# Mutating a minibinder against a PBP domain-containing protein

The surface this binder covers is a patch of helix and loop where exposed aromatic side chains sit among polar and acidic ones. It belongs to a PBP domain-containing protein from Novimethylophilus kurashikiensis, and the binder is a three-helix minibinder of 63 residues. All structures and binding effects here are computed rather than measured, so they may be mistaken.

Target sequence: MRCRSLTVWAAVLLMGWHIAVAAGEGAIAVITTPGHGKNLKKDDLALIFKRKKVFWSDGMKIQPVNLPPANPLRQSFSLAILGATPDEMEKYWSDMYFHGISPPHVLASEEGMLRFVSDTPGAIGYVSYCRAAGRANIVMIIGANGQLLQEVPADCAD

Starting binder sequence: MTEKERRKAEYEEADEAFKAERQAVARKMKEEGLTYKQAVKKYPELTRLEDRAFELRQAWQKA

Co-folded model of the target and the binder:
Amino acid sequence: MRCRSLTVWAAVLLMGWHIAVAAGEGAIAVITTPGHGKNLKKDDLALIFKRKKVFWSDGMKIQPVNLPPANPLRQSFSLAILGATPDEMEKYWSDMYFHGISPPHVLASEEGMLRFVSDTPGAIGYVSYCRAAGRANIVMIIGANGQLLQEVPADCAD
Amino acid sequence: MTEKERRKAEYEEADEAFKAERQAVARKMKEEGLTYKQAVKKYPELTRLEDRAFELRQAWQKA
């Protein structure tokens, strides 16, 4: 008299596999001007965004740029790469600023990020993967949980 | 003076103004016990000068 719906079990299976397939959605693309960032590692990226690594191997000055601190992509990037939120990095930047070292320049939007990085020699930044795909020189892909991805399906929602 | 040389000079002037403000704000941070976030809010000229120097650098690089 009471039938348990098979749709409950199908929903559980779909949720599990959608989590794995959705790794590209919410992924972060690290982007550079072409010619830089080959073989870039997460540790190198952390040094760049902390202003500890200042030059590319060819001697060109690195120009790192950030999104605004409250931006969700900035929050995710900071956690994945620096192990800290922008607010948690405040003491580090206060100490660096006292020594004459400014944080990376802040750009207002992901579109501004794409334009700056494409036009500026030595630049490095980040945008959502789906915004970068087919439009930018991607040198690293960071999954939604902070892991490095080698390849991500171009399964991006409009 | 070429366009590239003129834009370089404009950038360098703006960069010098930004660096002077940065040094002044760093001094204020020490004197007032401010964090970087608090200082940026209190001294908005810092961001304005940074943004101006940034824009002029891009204009120079395109010349």

At the start, binder helix 1 lays R22, V25, A26 and M29 against target Y97, joined by Y36 from helix 2 and L46 from helix 3. Binder T35 and K37 meet the target's acidic E90 and D87, respectively, while helix 3 continues across target H105, L107 and F116. Each variant is built on and compared with the baseline, the best design so far. Residues named with numbers of 63 or higher are the target's; the rest are the binder's.

## R22L and M29W

Q: Is binding to the target enhanced by the R22L and M29W variant?

A: No, it is predicted to be diminished. On helix 1, R22 hydrogen-bonds to target S102, M29 touches S94, and both lie against Y97. Leucine cannot make that bond and tryptophan may crowd the site, but the variant cannot be placed reliably enough to check.

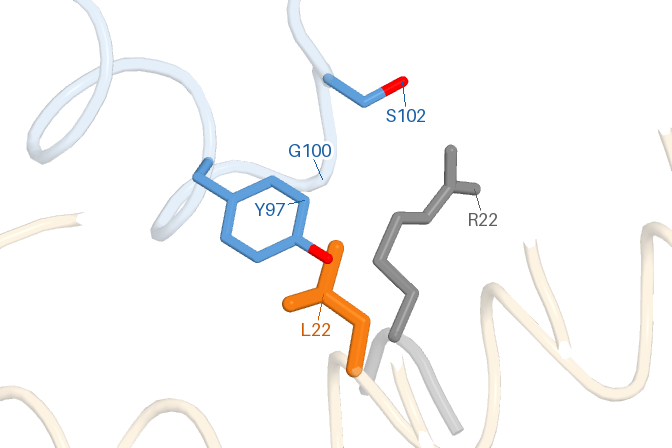
R22L is shown with target Y97, G100 and S102, with the old side chain gray, the new one orange and target residues blue. In every panel, a dashed line is a polar contact in that particular model; the text goes by what most predictions agree on, which may be fewer bonds.

## V25I and F54M

Q: How do V25I and F54M look for binding?

A: Poor; predicted binding deteriorates. Isoleucine keeps the contact V25 makes with target Y97. On helix 3, methionine retains F54's contacts with target H105 and F116 but loses L107, suggesting that a flexible chain covers this patch less well than a flat ring.

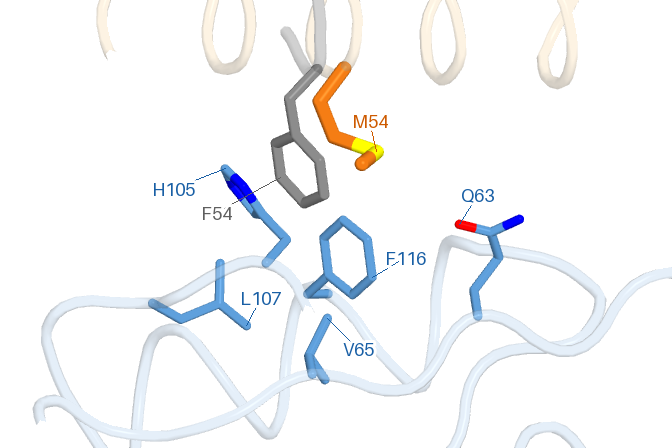
F54M is shown with target H105, L107 and F116.

## F18I and T35Y

Q: Does pairing F18I with T35Y improve binding, or is it a liability?

A: It's a serious predicted liability. F18 on helix 1 only grazes target S102, whereas T35, in a binder loop, nestles against E90 and hydrogen-bonds to it. Tyrosine may be too long for that role, though no dependable model of the complex emerges.

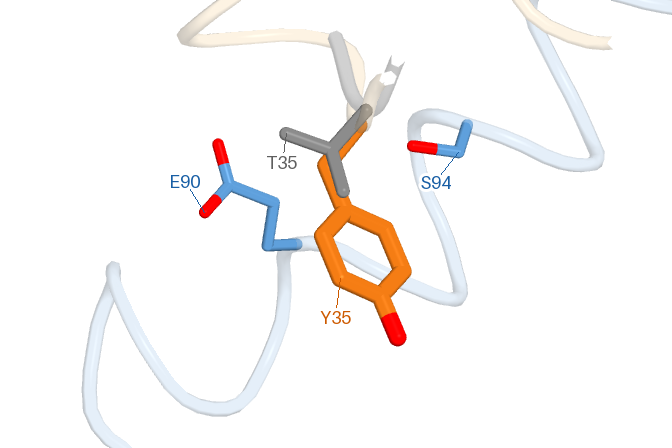
T35Y is shown with target E90 and S94.

## M29Y and E50L

Q: Do M29Y and E50L reduce the binder's affinity for the target?

A: Yes, predicted affinity falls sharply. Tyrosine brings a rigid ring where M29 fits against target S94 and Y97, and leucine cannot keep the hydrogen bond from E50 on helix 3 to target H105. Either could be costly; the new contacts are uncertain.

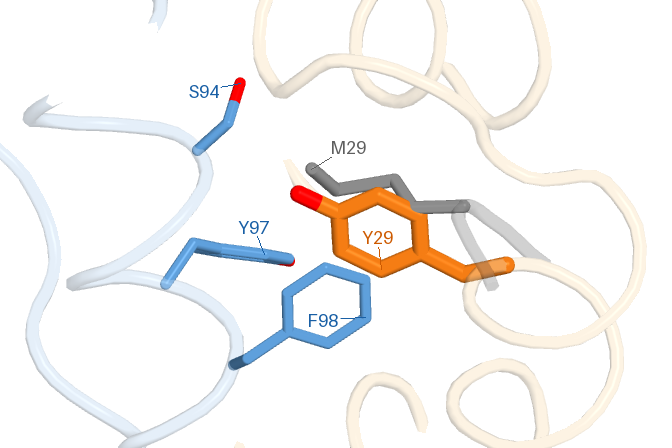
M29Y is shown with target S94, Y97 and F98.

## F54Y and R57H

Q: Would F54Y with R57H make the binder better?

A: Probably not; it looks worse in the prediction and has no clear placement. F54 rests on target H105, L107 and F116, while nearby R57 only brushes Q63. Tyrosine's added hydroxyl may be unwelcome on that largely nonpolar patch, although R57H could contribute.

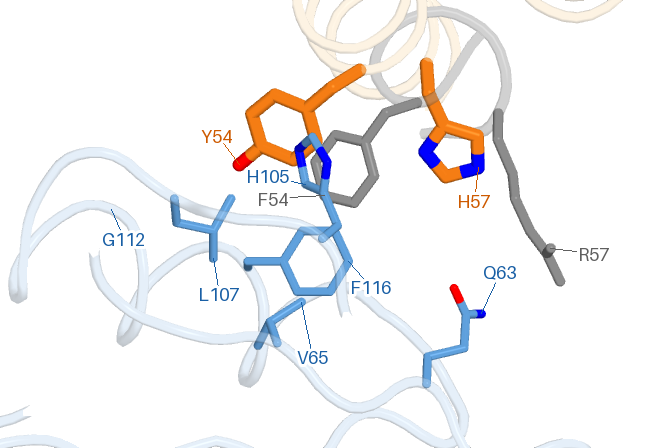
F54Y and R57H are shown with target Q63, H105, L107 and F116.

## R22Q and Q61E

Q: How is the thermodynamic favourability of binding affected by R22Q and Q61E?

A: It is predicted to go down. Q22 lies against target Y97 and G100 but lacks arginine's hydrogen bond to S102, and binder A26 leaves Y97. On helix 3, E61 turns a faint contact with target Q63 into a hydrogen bond, and Q58 gains one to T120. These gains apparently fail to offset the losses on helix 1.

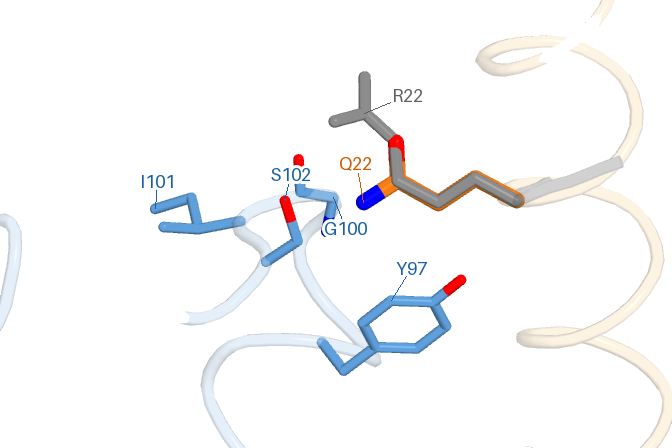
R22Q is shown with target Y97, G100, I101 and S102.

## Y36T and F54Q

Q: Is binding enhanced by the Y36T and F54Q variant?

A: No, modelled binding is greatly diminished. Y36 sits against target S94, Y97 and P103, with a backbone hydrogen bond to S94, and F54 covers the patch around H105. Smaller polar residues probably sacrifice packing at both sites, though their positions remain unresolved.

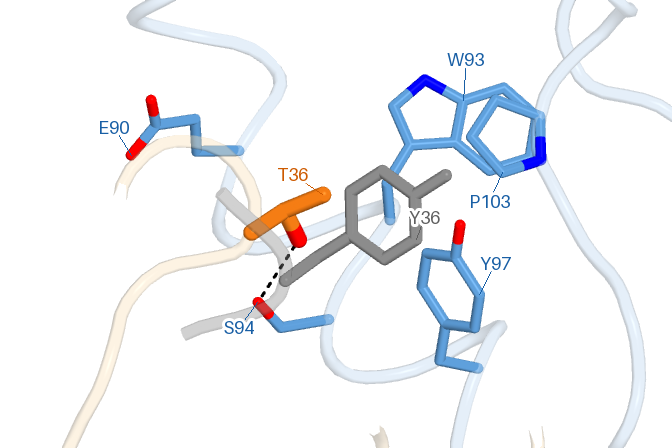
Y36T is shown with target W93, S94, Y97 and P103.

## K37Q and R57W

Q: How do K37Q and R57W look for binding?

A: Unremarkable, with predicted binding about unchanged. Q37 trades lysine's salt bridge to target D87 for packing and a backbone hydrogen bond with E90. W57 reaches target Q63, F116 and T120, where arginine only skims Q63. Binder T35 and Y36 lose packing against E90 and S94, respectively, so gains and losses may cancel. The starting design remains the baseline.

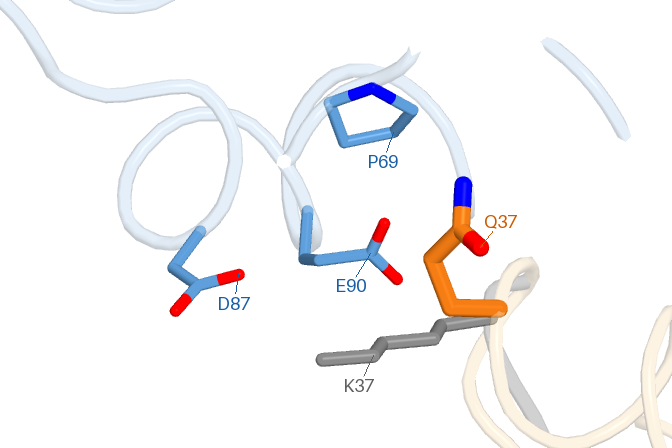
K37Q is shown with target P69, D87 and E90.

## K30M and E50Q

Q: Does K30M with E50Q improve binding, or is it a liability?

A: It's predicted to be a liability. K30 on helix 1 leans on target F98, and E50 hydrogen-bonds to H105. Both mutations remove a charge while roughly preserving size, so charge may matter, but the modelled complex is too uncertain to say.

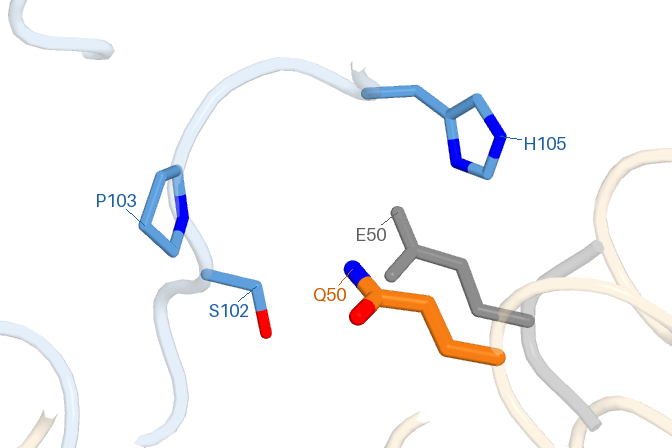
E50Q is shown with target S102, P103 and H105.

## F18Q and D51Y

Q: Do F18Q and D51Y reduce affinity for the target?

A: Yes, they are expected to reduce it greatly. F18 and helix 3's D51 make only glancing contact with target S102 and H105, respectively, and the variant has no trustworthy bound arrangement. The contacts do not explain so large a loss.

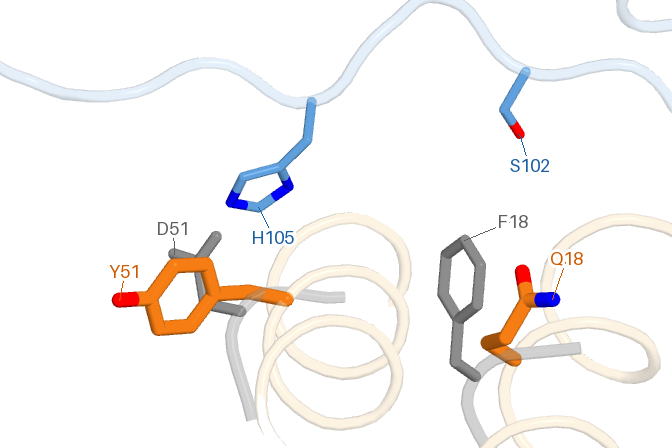
D51Y and F18Q are shown with target S102 and H105.

## R57K and Q61R

Q: Would R57K and Q61R make the binder better?

A: Probably, yes: predicted binding improves. Position 57 still only brushes target Q63. Near the end of helix 3, R61 settles against target T120, which glutamine hardly reaches, although binder E50 loses its packing against H105. Arginine's longer chain may supply the gain, but the mutations are not tested separately. Both enter the baseline.

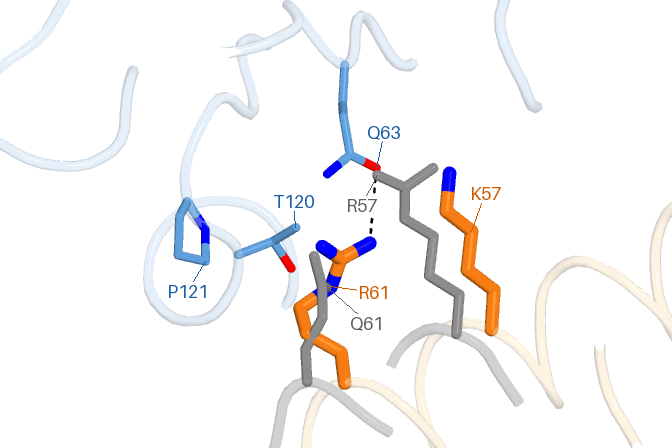
Q61R and R57K are shown with target Q63, T120 and P121.

## M29W and F54M

Q: How do M29W and F54M affect the thermodynamic favourability of binding?

A: It goes down steeply in the calculation. In this baseline, M29 fits among target S94, Y97 and F98, while F54 spans H105, L107 and F116. Too much bulk at the first site and a missing ring at the second are plausible causes, with no reliable structure to confirm them.

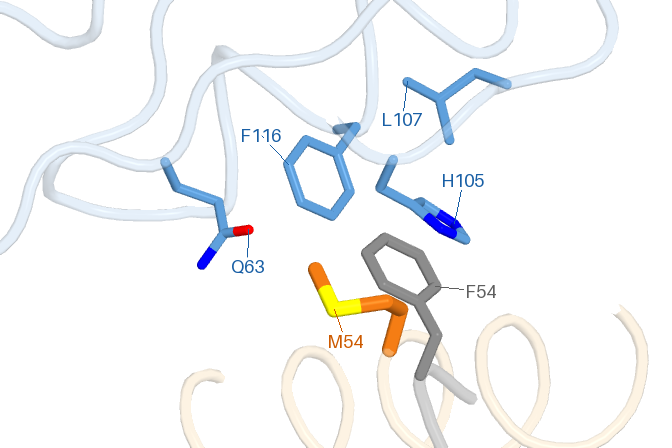
F54M is shown with target Q63, H105, L107 and F116.

## A26I and F54Q

Q: Is binding enhanced by the A26I and F54Q variant?

A: No, it is predicted to be much diminished. I26 adds target F98 to alanine's contact with Y97, and binder E50 regains packing against H105. However, Q54 keeps only target H105, losing L107 and F116, while binder M29 leaves S94 and R61 leaves T120. A polar amide seems a poor match for the nonpolar surface under F54.

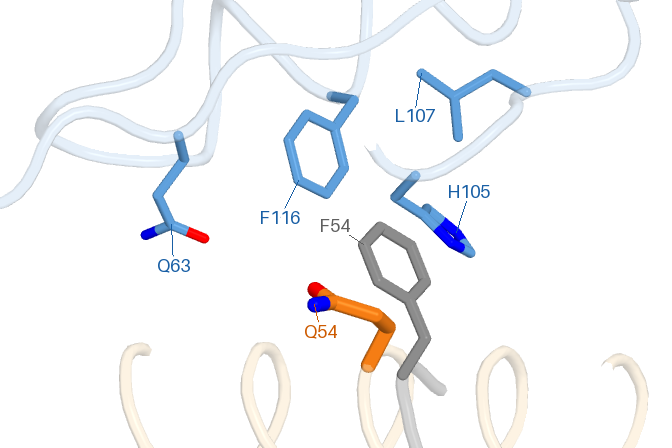
F54Q is shown with target Q63, H105, L107 and F116.

## V25A, A26G and F54M

Q: How do V25A, A26G and F54M look for binding?

A: Very poor; computed binding deteriorates markedly, leaving the binder's placement unclear. In the baseline, A26 rests on target Y97 and V25 just grazes it. Trimming both may uncover that ring, and glycine may loosen helix 1, on top of the loss of the ring at 54.

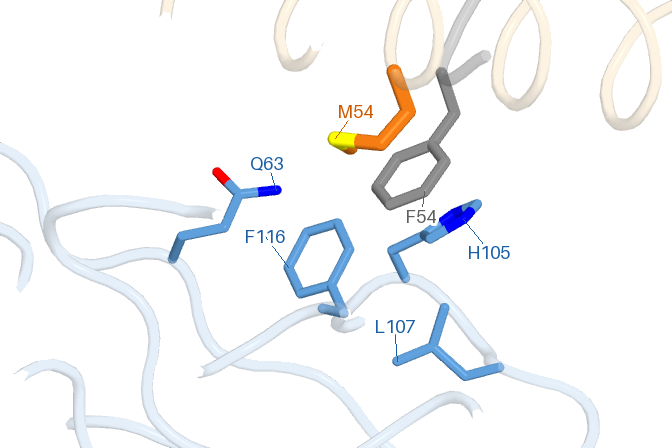
F54M is shown beside target Q63, H105, L107 and F116.

## R22P and F54L

Q: Does R22P with F54L improve binding, or is it a liability?

A: It's a major liability by prediction. R22 lies along target Y97 and hydrogen-bonds to S102 and the G100 backbone. Proline cannot replace those bonds and tends to disrupt helices, while leucine offers less flat surface than F54. These are inferences, since the variant's contacts are unresolved.

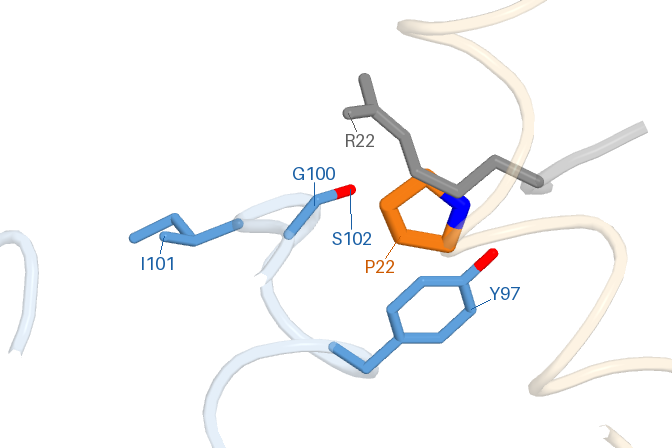
R22P, laid onto the earlier design's pose, is shown with target Y97, G100, I101 and S102.

## E13A, L46V and Q58A

Q: Do E13A, L46V and Q58A reduce the binder's affinity?

A: No, they raise its predicted affinity. Position 13 has no lasting target contact before or after, V46 only skims the Y97 ring that leucine rests on, and A58 gives up glutamine's contact with target F116. Elsewhere, binder V25, E50 and F54 gain packing against Y97, H105 and V65, respectively, while A26 loses Y97 and R61 loses T120. Smaller side chains may let the helices settle differently, and alanine favors helix formation. All three mutations join the baseline.

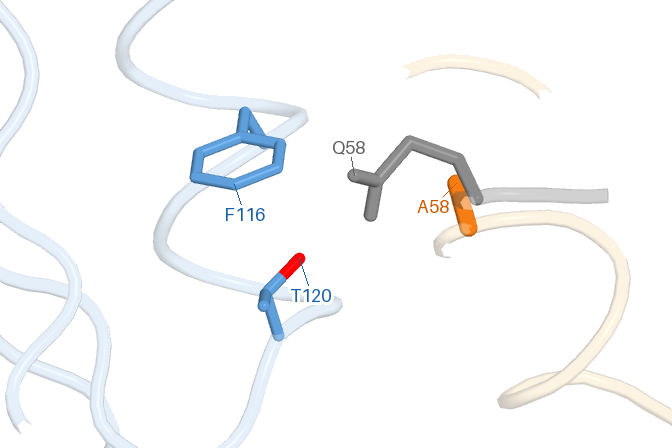
Q58A is shown with target F116 and T120.

## Y36F and K37E

Q: Would Y36F and K37E make the binder better?

A: Probably not; predicted binding looks far worse. F36 keeps tyrosine's contacts and adds target W93 and a backbone hydrogen bond to E90, while binder R61 regains T120. E37 keeps lysine's backbone bond to E90 but loses its packing and puts negative charge beside target D87 and E90. Repulsion is the likeliest explanation, consistent with uncharged Q37 being tolerated earlier.

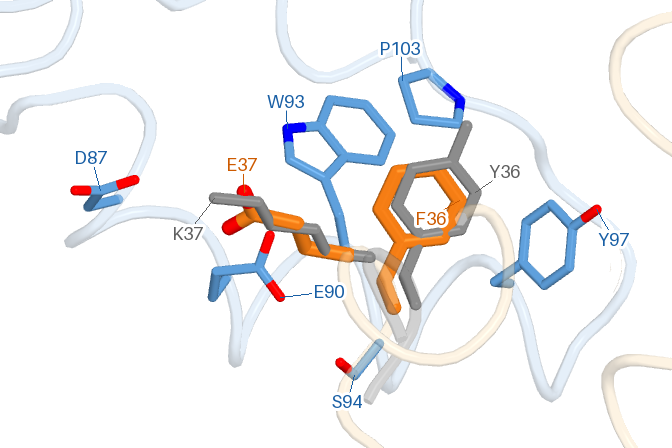
Y36F and K37E are shown with target D87, E90, W93, S94 and Y97.

## V46A, E50L and D51E

Q: How is the thermodynamic favourability of binding affected by V46A, E50L and D51E?

A: It is computed to drop a long way. Position 46 stays at the fringe of target Y97. L50 still touches target H105 but loses the hydrogen bond, while E51 makes firmer contact with H105 than aspartate does. Binder F54 loses V65 and L107, and R61 gains P121. Packing around the histidine seems not to substitute for bonding to it.

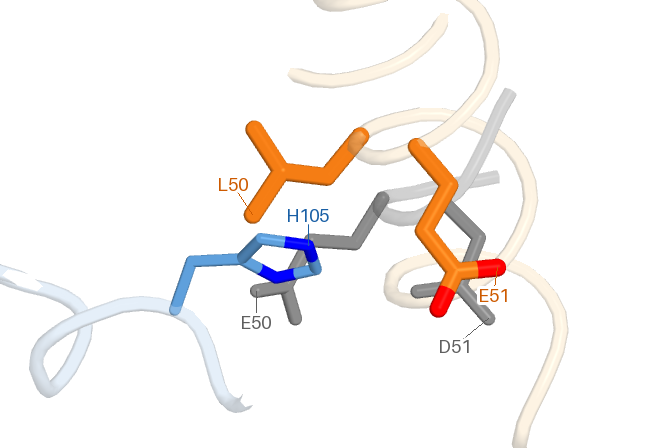
E50L and D51E are shown with target H105.

## F18W and R61F

Q: Is binding enhanced by the F18W and R61F variant?

A: Yes, it is predicted to be enhanced. W18, like phenylalanine, only grazes target S102. F61 lies against target T120 and P121, whereas the baseline's R61 merely brushes Q63 and T120. Binder A26 and A58 gain contact with Y97 and F116, respectively, although F54 loses V65 and L107. An aromatic face plausibly suits the proline ring and threonine methyl group, but W18 may contribute too. Both mutations are kept.

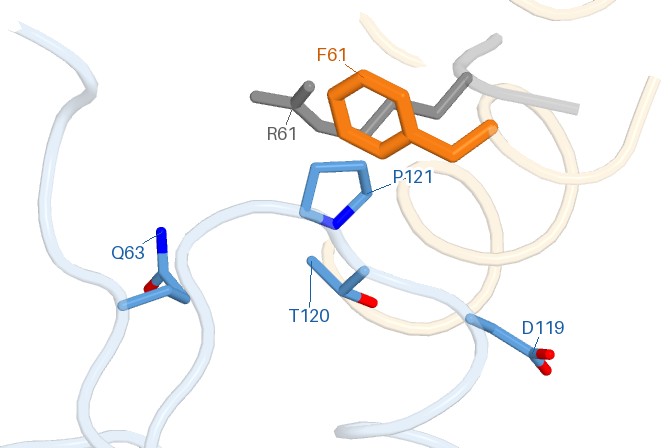
R61F is shown with target Q63, D119, T120 and P121.

## The final design and what this target wants

The best design carries E13A, F18W, L46V, R57K, Q58A and Q61F, and is predicted to bind far better than the start.

Final binder sequence: MTEKERRKAEYEAADEAWKAERQAVARKMKEEGLTYKQAVKKYPEVTRLEDRAFELKAAWFKA

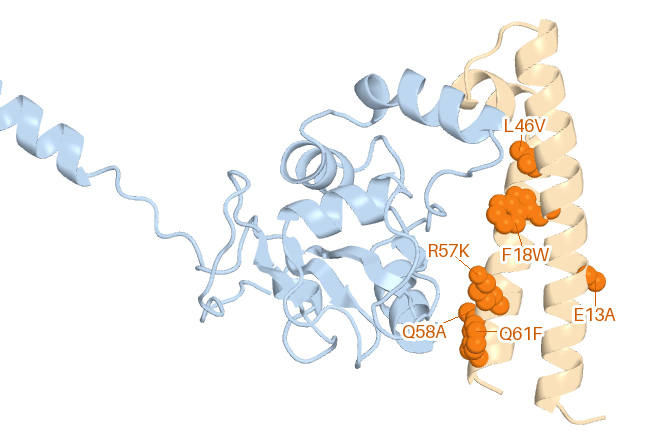
The final complex is shown with the target pale blue, the binder pale orange and side chains that differ from the start as orange spheres.

Because every variant combines mutations, the preferences of single positions are inferred. Around target Y97 and F98, the predictions favor a close fit from binder V25, A26, M29, K30 and an aromatic residue at 36, with R22 hydrogen-bonding to the target loop at G100 and S102. At the acidic edge, they favor small, polar T35 against target E90 and a positive or neutral residue at 37 near D87.

Along helix 3, they favor glutamate at 50 to bond with target H105, and phenylalanine at 54, which ends up against Q63, H105 and F116. Smaller residues fit at 46 and 58, and a nonpolar ring at 61 suits target T120 and P121. In the final model, binder K57 also touches T120, and K62 forms a salt bridge with D119.

The predictions argue against negative charge at binder position 37, bulky rings at 29, loss of the ring at 18, and glycine or proline in the contacting stretch of helix 1. They also favor keeping R22, E50 and F54, since every variant that replaces one of them is predicted to bind less well.